Interviewer: The target is cytidine deaminase from Natronococcus, and the binder is a nanobody.
Target sequence: MDELIDAAREIQADAHVPYSEYRVGAALETEDGEVFVGCNLENANYSNSLHAEEVAIAEAVKNGHREFSRLAVSSDRRDGVTPCGMCRQTLAEFCDGDLVVLCDEGDDAVTEYTLEELLPNTITQETLE
Starting nanobody, the first parent: QVQLQESGGGLVQAGGSLRLSCAASGHDFNRITIGWFRQAPGKEREFVGAIILLVDYKSYADSVKDRFTISRDNAKNTVYLEMNNLKPEDTAVYYCAADINPYPLHRRAEAYDYWGQGTQVTVSS
Both the structures and the binding outcomes discussed here are computed predictions, not measurements. The first variant is H106K. What does the old residue do?

Designer: Counting along the chain as shown, the binder's His106 sits in CDR3. It hydrogen-bonds to the target's Glu34 and rests against the target's Phe36, both on a strand. With lysine there, predicted binding is much weaker, and the parent stays. The model gives no trustworthy placement for the variant, so there are no new contacts to read. Lysine's positive charge could suit Glu34, but it lacks histidine's aromatic ring, which may matter beside Phe36.

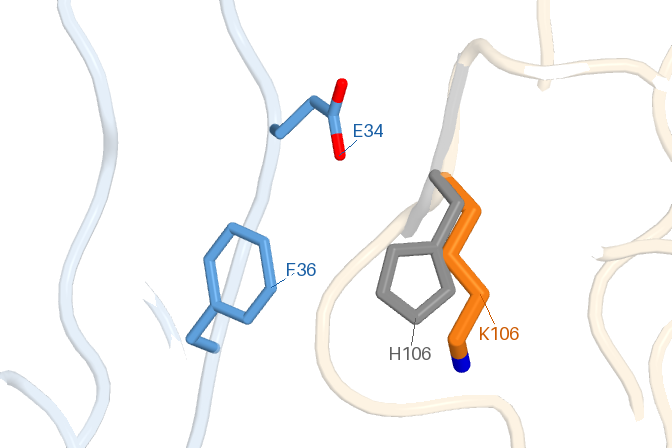
Close-up of H106K laid onto the parent's pose, with the old side chain in gray, the new one in orange and the target's Glu34 and Phe36 in blue. These views use one predicted model apiece and draw its polar contacts as dashes; the discussion ignores those that don't recur across predictions.

Interviewer: Next is L105D, one position earlier in CDR3.

Designer: In the parent, Leu105 pairs backbone to backbone with the target's Val35, and its side chain lies against that same valine. The aspartate variant is predicted to bind far worse, so it is dropped. Its interface can't be modelled with confidence. A likely reason is that a charged side chain replaces an oily one next to a valine.

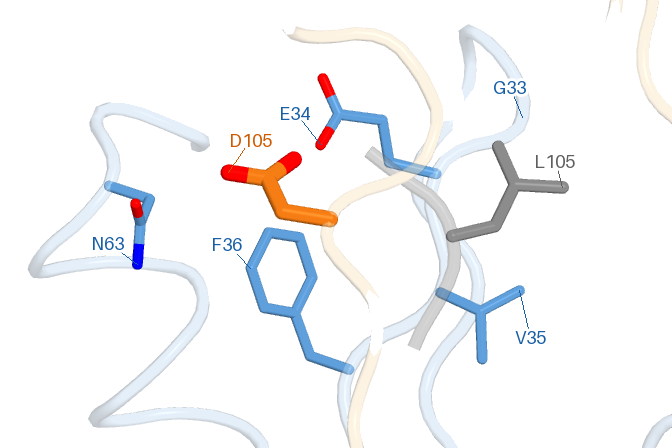
Close-up of L105D laid onto the parent's pose, with the target's Val35 and its neighbors Gly33, Glu34, Phe36 and Asn63.

Interviewer: What about I52A, in CDR2?

Designer: The binder's Ile52 also packs against the target's Val35. Cutting it back to alanine is predicted to be severely damaging, and the parent is kept. No reliable set of contacts comes out of the prediction. Alanine is still nonpolar but much smaller, so lost bulk against Val35 is a reasonable inference.

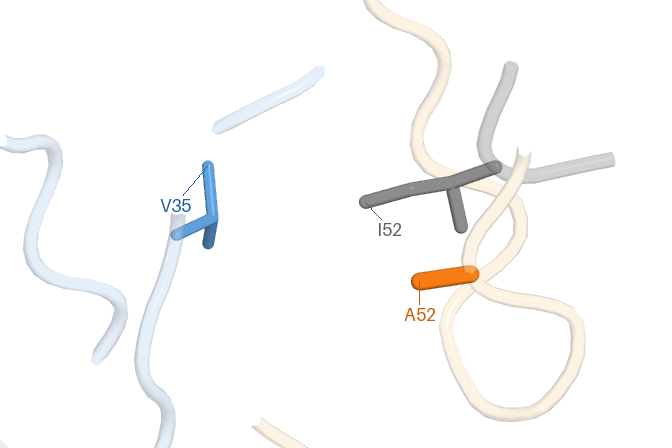
Close-up of I52A beside the target's Val35.

Interviewer: V55I adds just one carbon. What is around Val55?

Designer: Val55, in CDR2, touches Asp6 and Ala7 on the target. Despite the modest change, the variant scores far below the parent, which stays in place. The predicted pose is too uncertain to show what isoleucine would touch. Perhaps there is little room for the extra bulk, but the contacts can't confirm that.

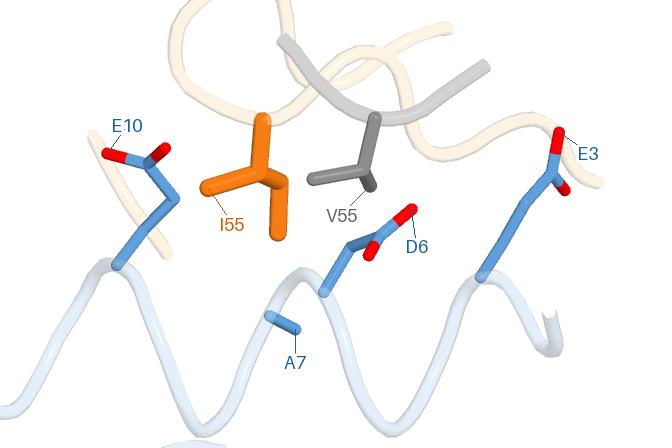
Close-up of V55I near the target's Glu3, Asp6, Ala7 and Glu10.

Interviewer: Now Y103D, back in CDR3.

Designer: Tyr103 is a busy residue. It packs on the target's Glu10, Ile11 and Val37 and hydrogen-bonds to Asp14. Swapping in aspartate leaves predicted binding much reduced, so the change isn't carried forward. The model doesn't settle on a dependable interface. The variant gives up a large aromatic ring and probably sets a negative charge near the target's own acids, Glu10 and Asp14.

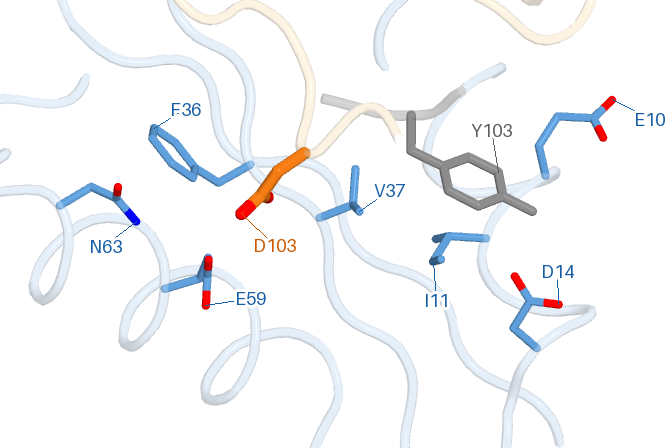
Close-up of Y103D laid onto the parent's pose, with the target's Glu10, Ile11, Asp14, Phe36, Val37, Glu59 and Asn63.

Interviewer: Position 105 comes up again, this time as L105F. The parent's leucine still has its backbone pairing and its packing on Val35?

Designer: Yes, and phenylalanine stays hydrophobic while adding size. Even so, predicted binding is far weaker than the parent's, and leucine remains. Again there is no pose firm enough to yield contacts. Since this variant keeps the oily character, the larger ring may simply fit poorly beside the target's strand.

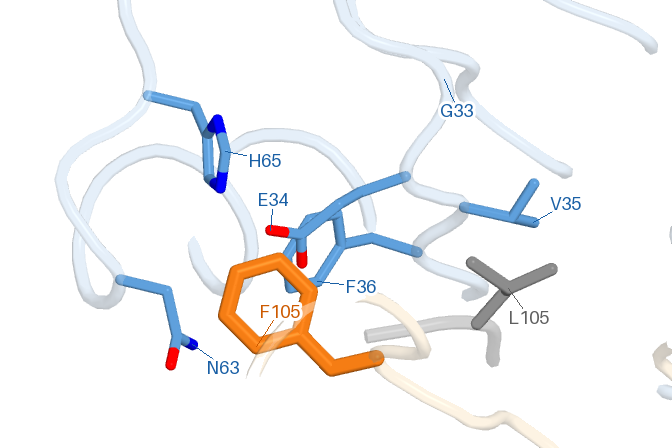
Close-up of L105F laid onto the parent's pose, with the target's Gly33, Glu34, Val35, Phe36, Asn63 and His65.

Interviewer: And V55Y, where valine touches the target's Asp6 and Ala7?

Designer: Tyrosine is much larger than valine and brings a hydroxyl group. This variant is predicted to bind far worse, and the parent carries on unchanged. How the tyrosine would sit is unclear from the model. Too much bulk is the simplest inference, and it agrees with V55I.

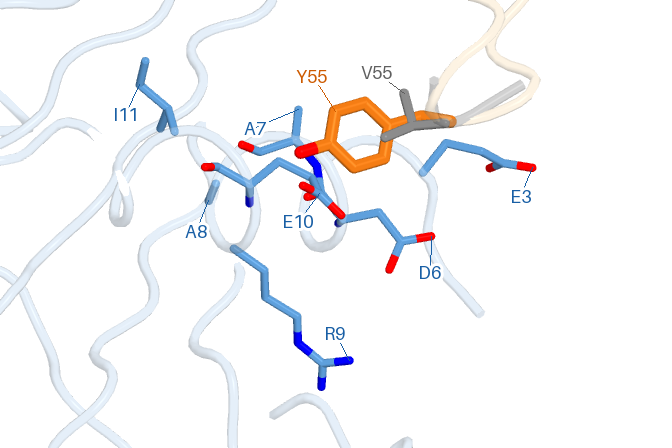
Close-up of V55Y laid onto the parent's pose, with the target's Glu3, Asp6, Ala7, Ala8, Arg9, Glu10 and Ile11.

Interviewer: Let's take Y57Q, in CDR2.

Designer: Tyr57 lies against the target's Glu3, Glu29 and Val35, and it hydrogen-bonds to Glu29. Glutamine can also hydrogen-bond, but it has no ring. The change is predicted to be strongly damaging, so tyrosine stays. The new contacts can't be read from such an unsure prediction. Losing the broad aromatic surface probably costs more than glutamine's polar group can repay.

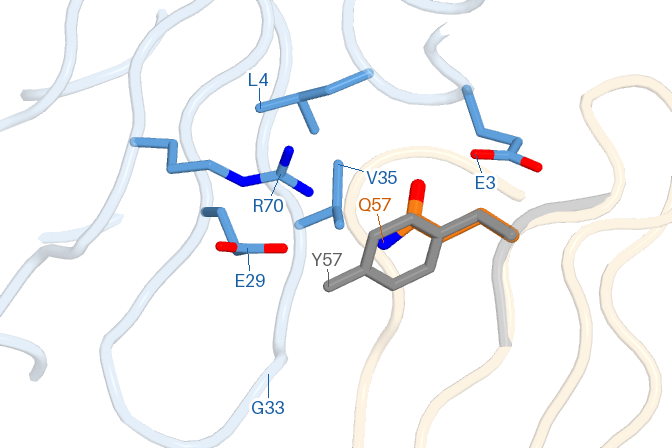
Close-up of Y57Q laid onto the parent's pose, with the target's Glu3, Leu4, Glu29, Gly33, Val35 and Arg70.

Interviewer: Y103N returns to the tyrosine that packs on Glu10, Ile11 and Val37 and bonds to Asp14. Asparagine is polar but uncharged.

Designer: That makes it a useful companion to Y103D. Predicted binding is again much weaker, and the parent is retained. This variant, too, lacks a believable modelled interface. With no added charge to blame, the loss of tyrosine's large ring looks like a shared part of the problem.

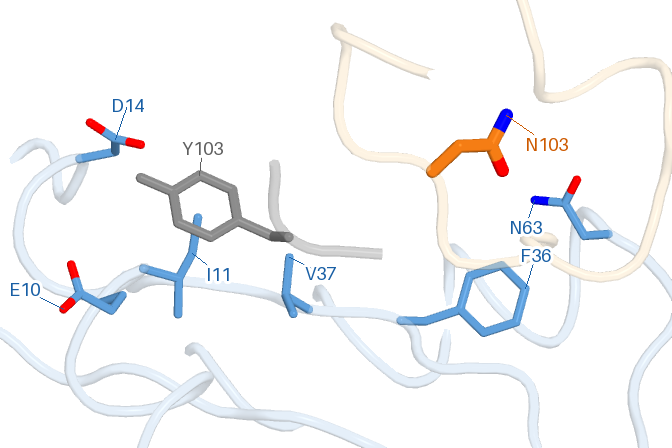
Close-up of Y103N laid onto the parent's pose, with the target's Glu10, Ile11, Asp14, Phe36, Val37 and Asn63.

Interviewer: I52M puts a longer, flexible side chain where isoleucine packs on the target's Val35.

Designer: This variant is predicted to bind far better, and it becomes the new parent. Met52 reaches both Val35 and Val37. Elsewhere, the binder's Arg31 gains a salt bridge with the target's Asp14, and Val55 now packs on Glu10 and Ile11 while leaving Asp6. Leu54 loses its packing on Glu10, and the binder's Asp56 no longer sits close to the like-charged Glu3. Methionine's reach over two valines plausibly helps, though the surrounding shifts may contribute as much.

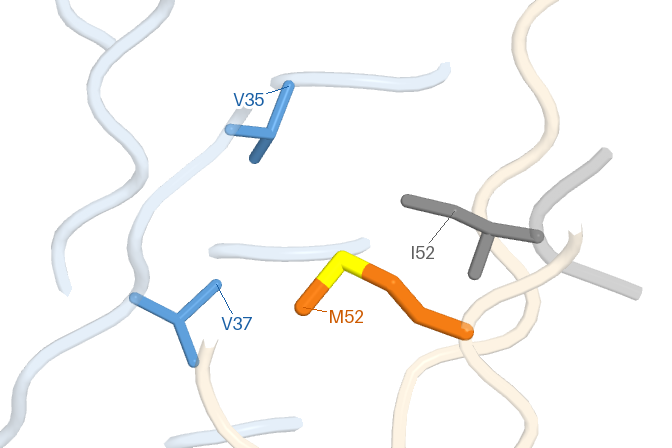
Close-up of I52M with the target's Val35 and Val37.

Interviewer: With I52M in place, P104E changes a proline in CDR3. What does it touch?

Designer: Pro104 packs on the target's Phe36. The glutamate is predicted to be tolerated: predicted binding is about the same, so the parent is not replaced. Glu104 still packs on Phe36 but comes close to the target's Glu59, another negative charge. That repulsion may offset whatever the longer side chain offers.

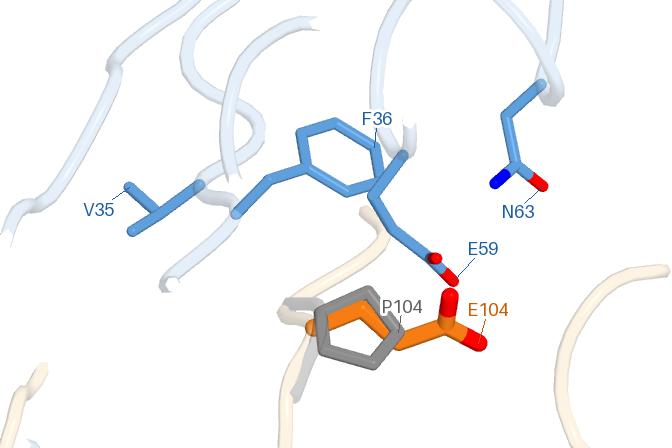
Close-up of P104E with the target's Val35, Phe36, Glu59 and Asn63.

Interviewer: Then P104I, at the same proline on Phe36?

Designer: Here predicted binding is stronger, and P104I joins I52M in the parent. Ile104 packs on both Phe36 and Glu59. There are losses nearby: the binder's Asn101 gives up its hydrogen bond to Glu59, and His106 no longer packs on Phe36. Isoleucine's uncharged, greasy bulk seems to suit Phe36 without the like-charge clash of glutamate.

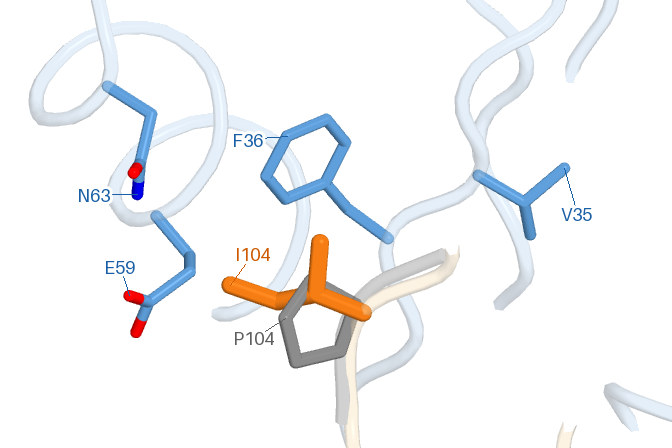
Close-up of P104I with the target's Val35, Phe36, Glu59 and Asn63.

Interviewer: L54D is next. Is Leu54 important in this parent?

Designer: It makes only slight contact with the target's Glu10, Ile11 and Asp14. Aspartate there scores below the parent, a plain loss, and is left out. Asp54 ends up close to Asp14, so repulsion between two negative charges is the likely cause.

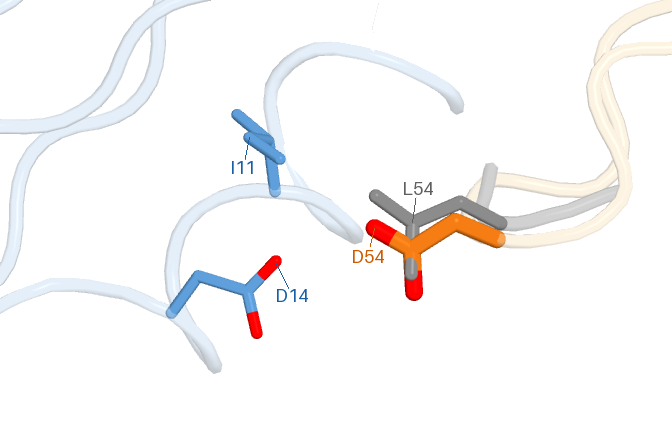
Close-up of L54D with the target's Ile11 and Asp14.

Interviewer: V55F tries an aromatic residue at position 55, where valine now packs on Ala7, Glu10 and Ile11.

Designer: Predicted binding falls sharply, and valine stays. This time the contacts are visible. Phe55 keeps all three of those neighbors and adds Val37. In exchange, the binder's Met52 and Tyr103 both lose their packing on Val37, and Tyr57 loses Ala7. The larger ring seems to crowd out its neighbors on the same patch.

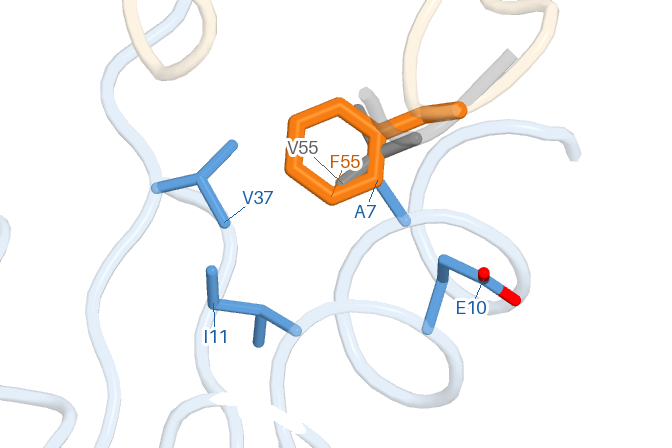
Close-up of V55F with the target's Ala7, Glu10, Ile11 and Val37.

Interviewer: L54I keeps position 54 hydrophobic. The leucine there touches Glu10, Ile11 and Asp14 only lightly?

Designer: Right. The isoleucine leaves predicted binding essentially unchanged, and the parent keeps its leucine. Ile54 packs on the target's Ile11. The two side chains are alike in size and polarity, which fits such a flat result.

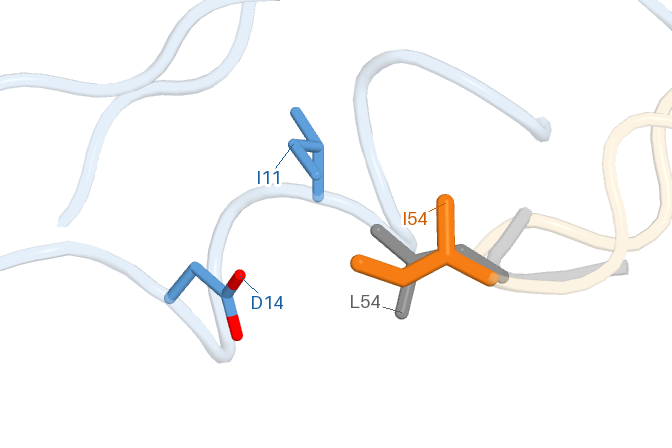
Close-up of L54I with the target's Ile11 and Asp14.

Interviewer: Y103V removes the ring but stays hydrophobic. What does Tyr103 do in the current parent?

Designer: It packs on the target's Ile11 and Val37, hydrogen-bonds to Asp14, and pairs backbone to backbone with Val37. The valine variant is predicted to bind worse, so it is set aside. Val103 holds on to the backbone pairing and the Val37 packing, but the contacts with Ile11 and Asp14 go. Valine is smaller and has no hydroxyl, which probably explains the loss.

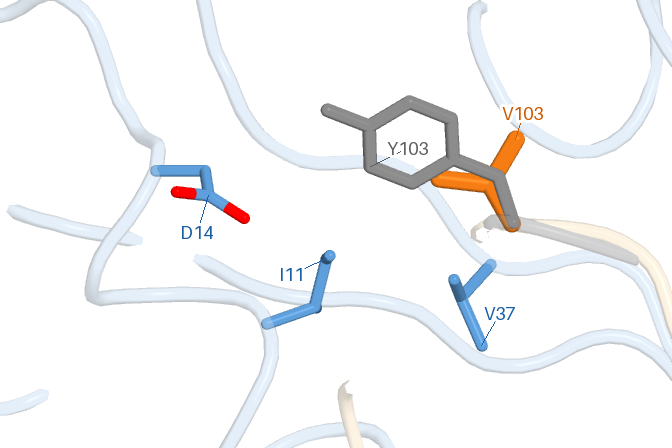
Close-up of Y103V with the target's Ile11, Asp14 and Val37.

Interviewer: And R107I, in CDR3?

Designer: Arg107's side chain hydrogen-bonds to the backbone of the target's Asp32 and packs on Gly33 and Glu34, while its own backbone hydrogen-bonds to Glu34. Isoleucine makes no real difference to predicted binding, and arginine stays in the parent. Ile107 keeps the backbone bond to Glu34 and packs on Asp32 and Glu34. The side chain's bond to Asp32 is gone, and the retained contacts may be enough to compensate.

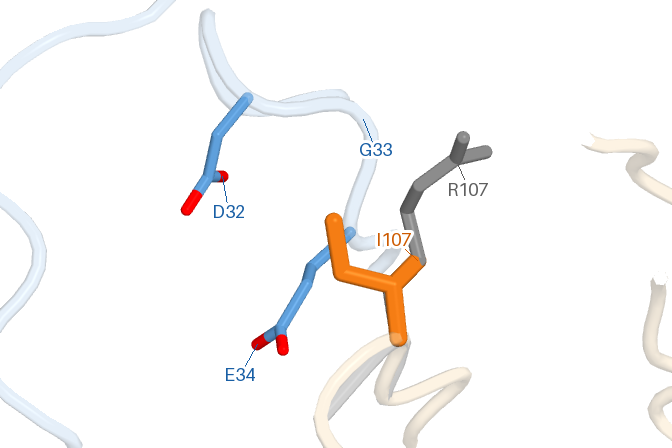
Close-up of R107I with the target's Asp32, Gly33 and Glu34.

Interviewer: Which sequence is the overall best?

Designer: The starting nanobody with I52M + P104I, which is predicted to bind far better than the start.
Best design: QVQLQESGGGLVQAGGSLRLSCAASGHDFNRITIGWFRQAPGKEREFVGAIMLLVDYKSYADSVKDRFTISRDNAKNTVYLEMNNLKPEDTAVYYCAADINPYILHRRAEAYDYWGQGTQVTVSS

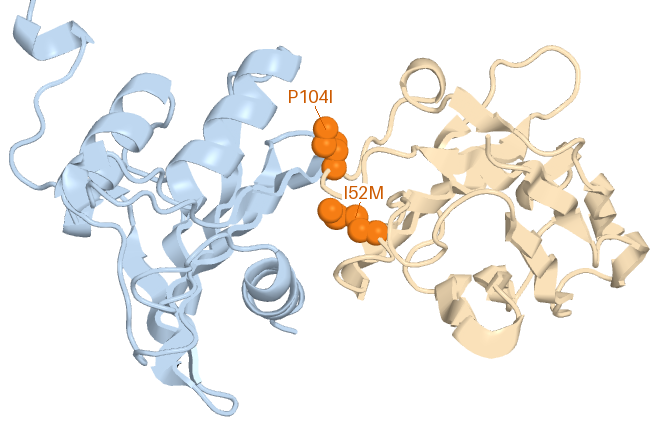
The whole complex, with the target in pale blue, the binder in pale orange and the changed side chains, Met52 and Ile104, as orange spheres.

Interviewer: So what does this target want from a binder?

Designer: The predictions favor hydrophobic side chains of the right size against the target's Val35, Val37 and Phe36. At 52, long methionine is preferred to isoleucine, and alanine is too little. At 104, isoleucine beats proline, while glutamate merely matches it. Leucine suits 105 better than aspartate or phenylalanine. Position 55 wants to stay valine, since every larger residue tried there is predicted to be very damaging.

Tyrosine is favored at 57 and 103. At 103, aspartate, asparagine and valine all fall short, so both its ring and its polar contact with Asp14 probably count. His106 is preferred to lysine beside Glu34 and Phe36, though only that one swap is tested.

Positions 54 and 107 are more forgiving: each accepts isoleucine, but aspartate at 54 is unfavorable. The target's face is rich in acids, including Glu10, Asp14, Glu34 and Glu59, so new negative charges on the binder are best avoided. Positive charge looks useful in places, as in the modelled salt bridges from Arg31 to Asp14 and from Arg108 to Glu34, but neither arginine is tested directly, and H106K shows that adding positive charge is no guarantee.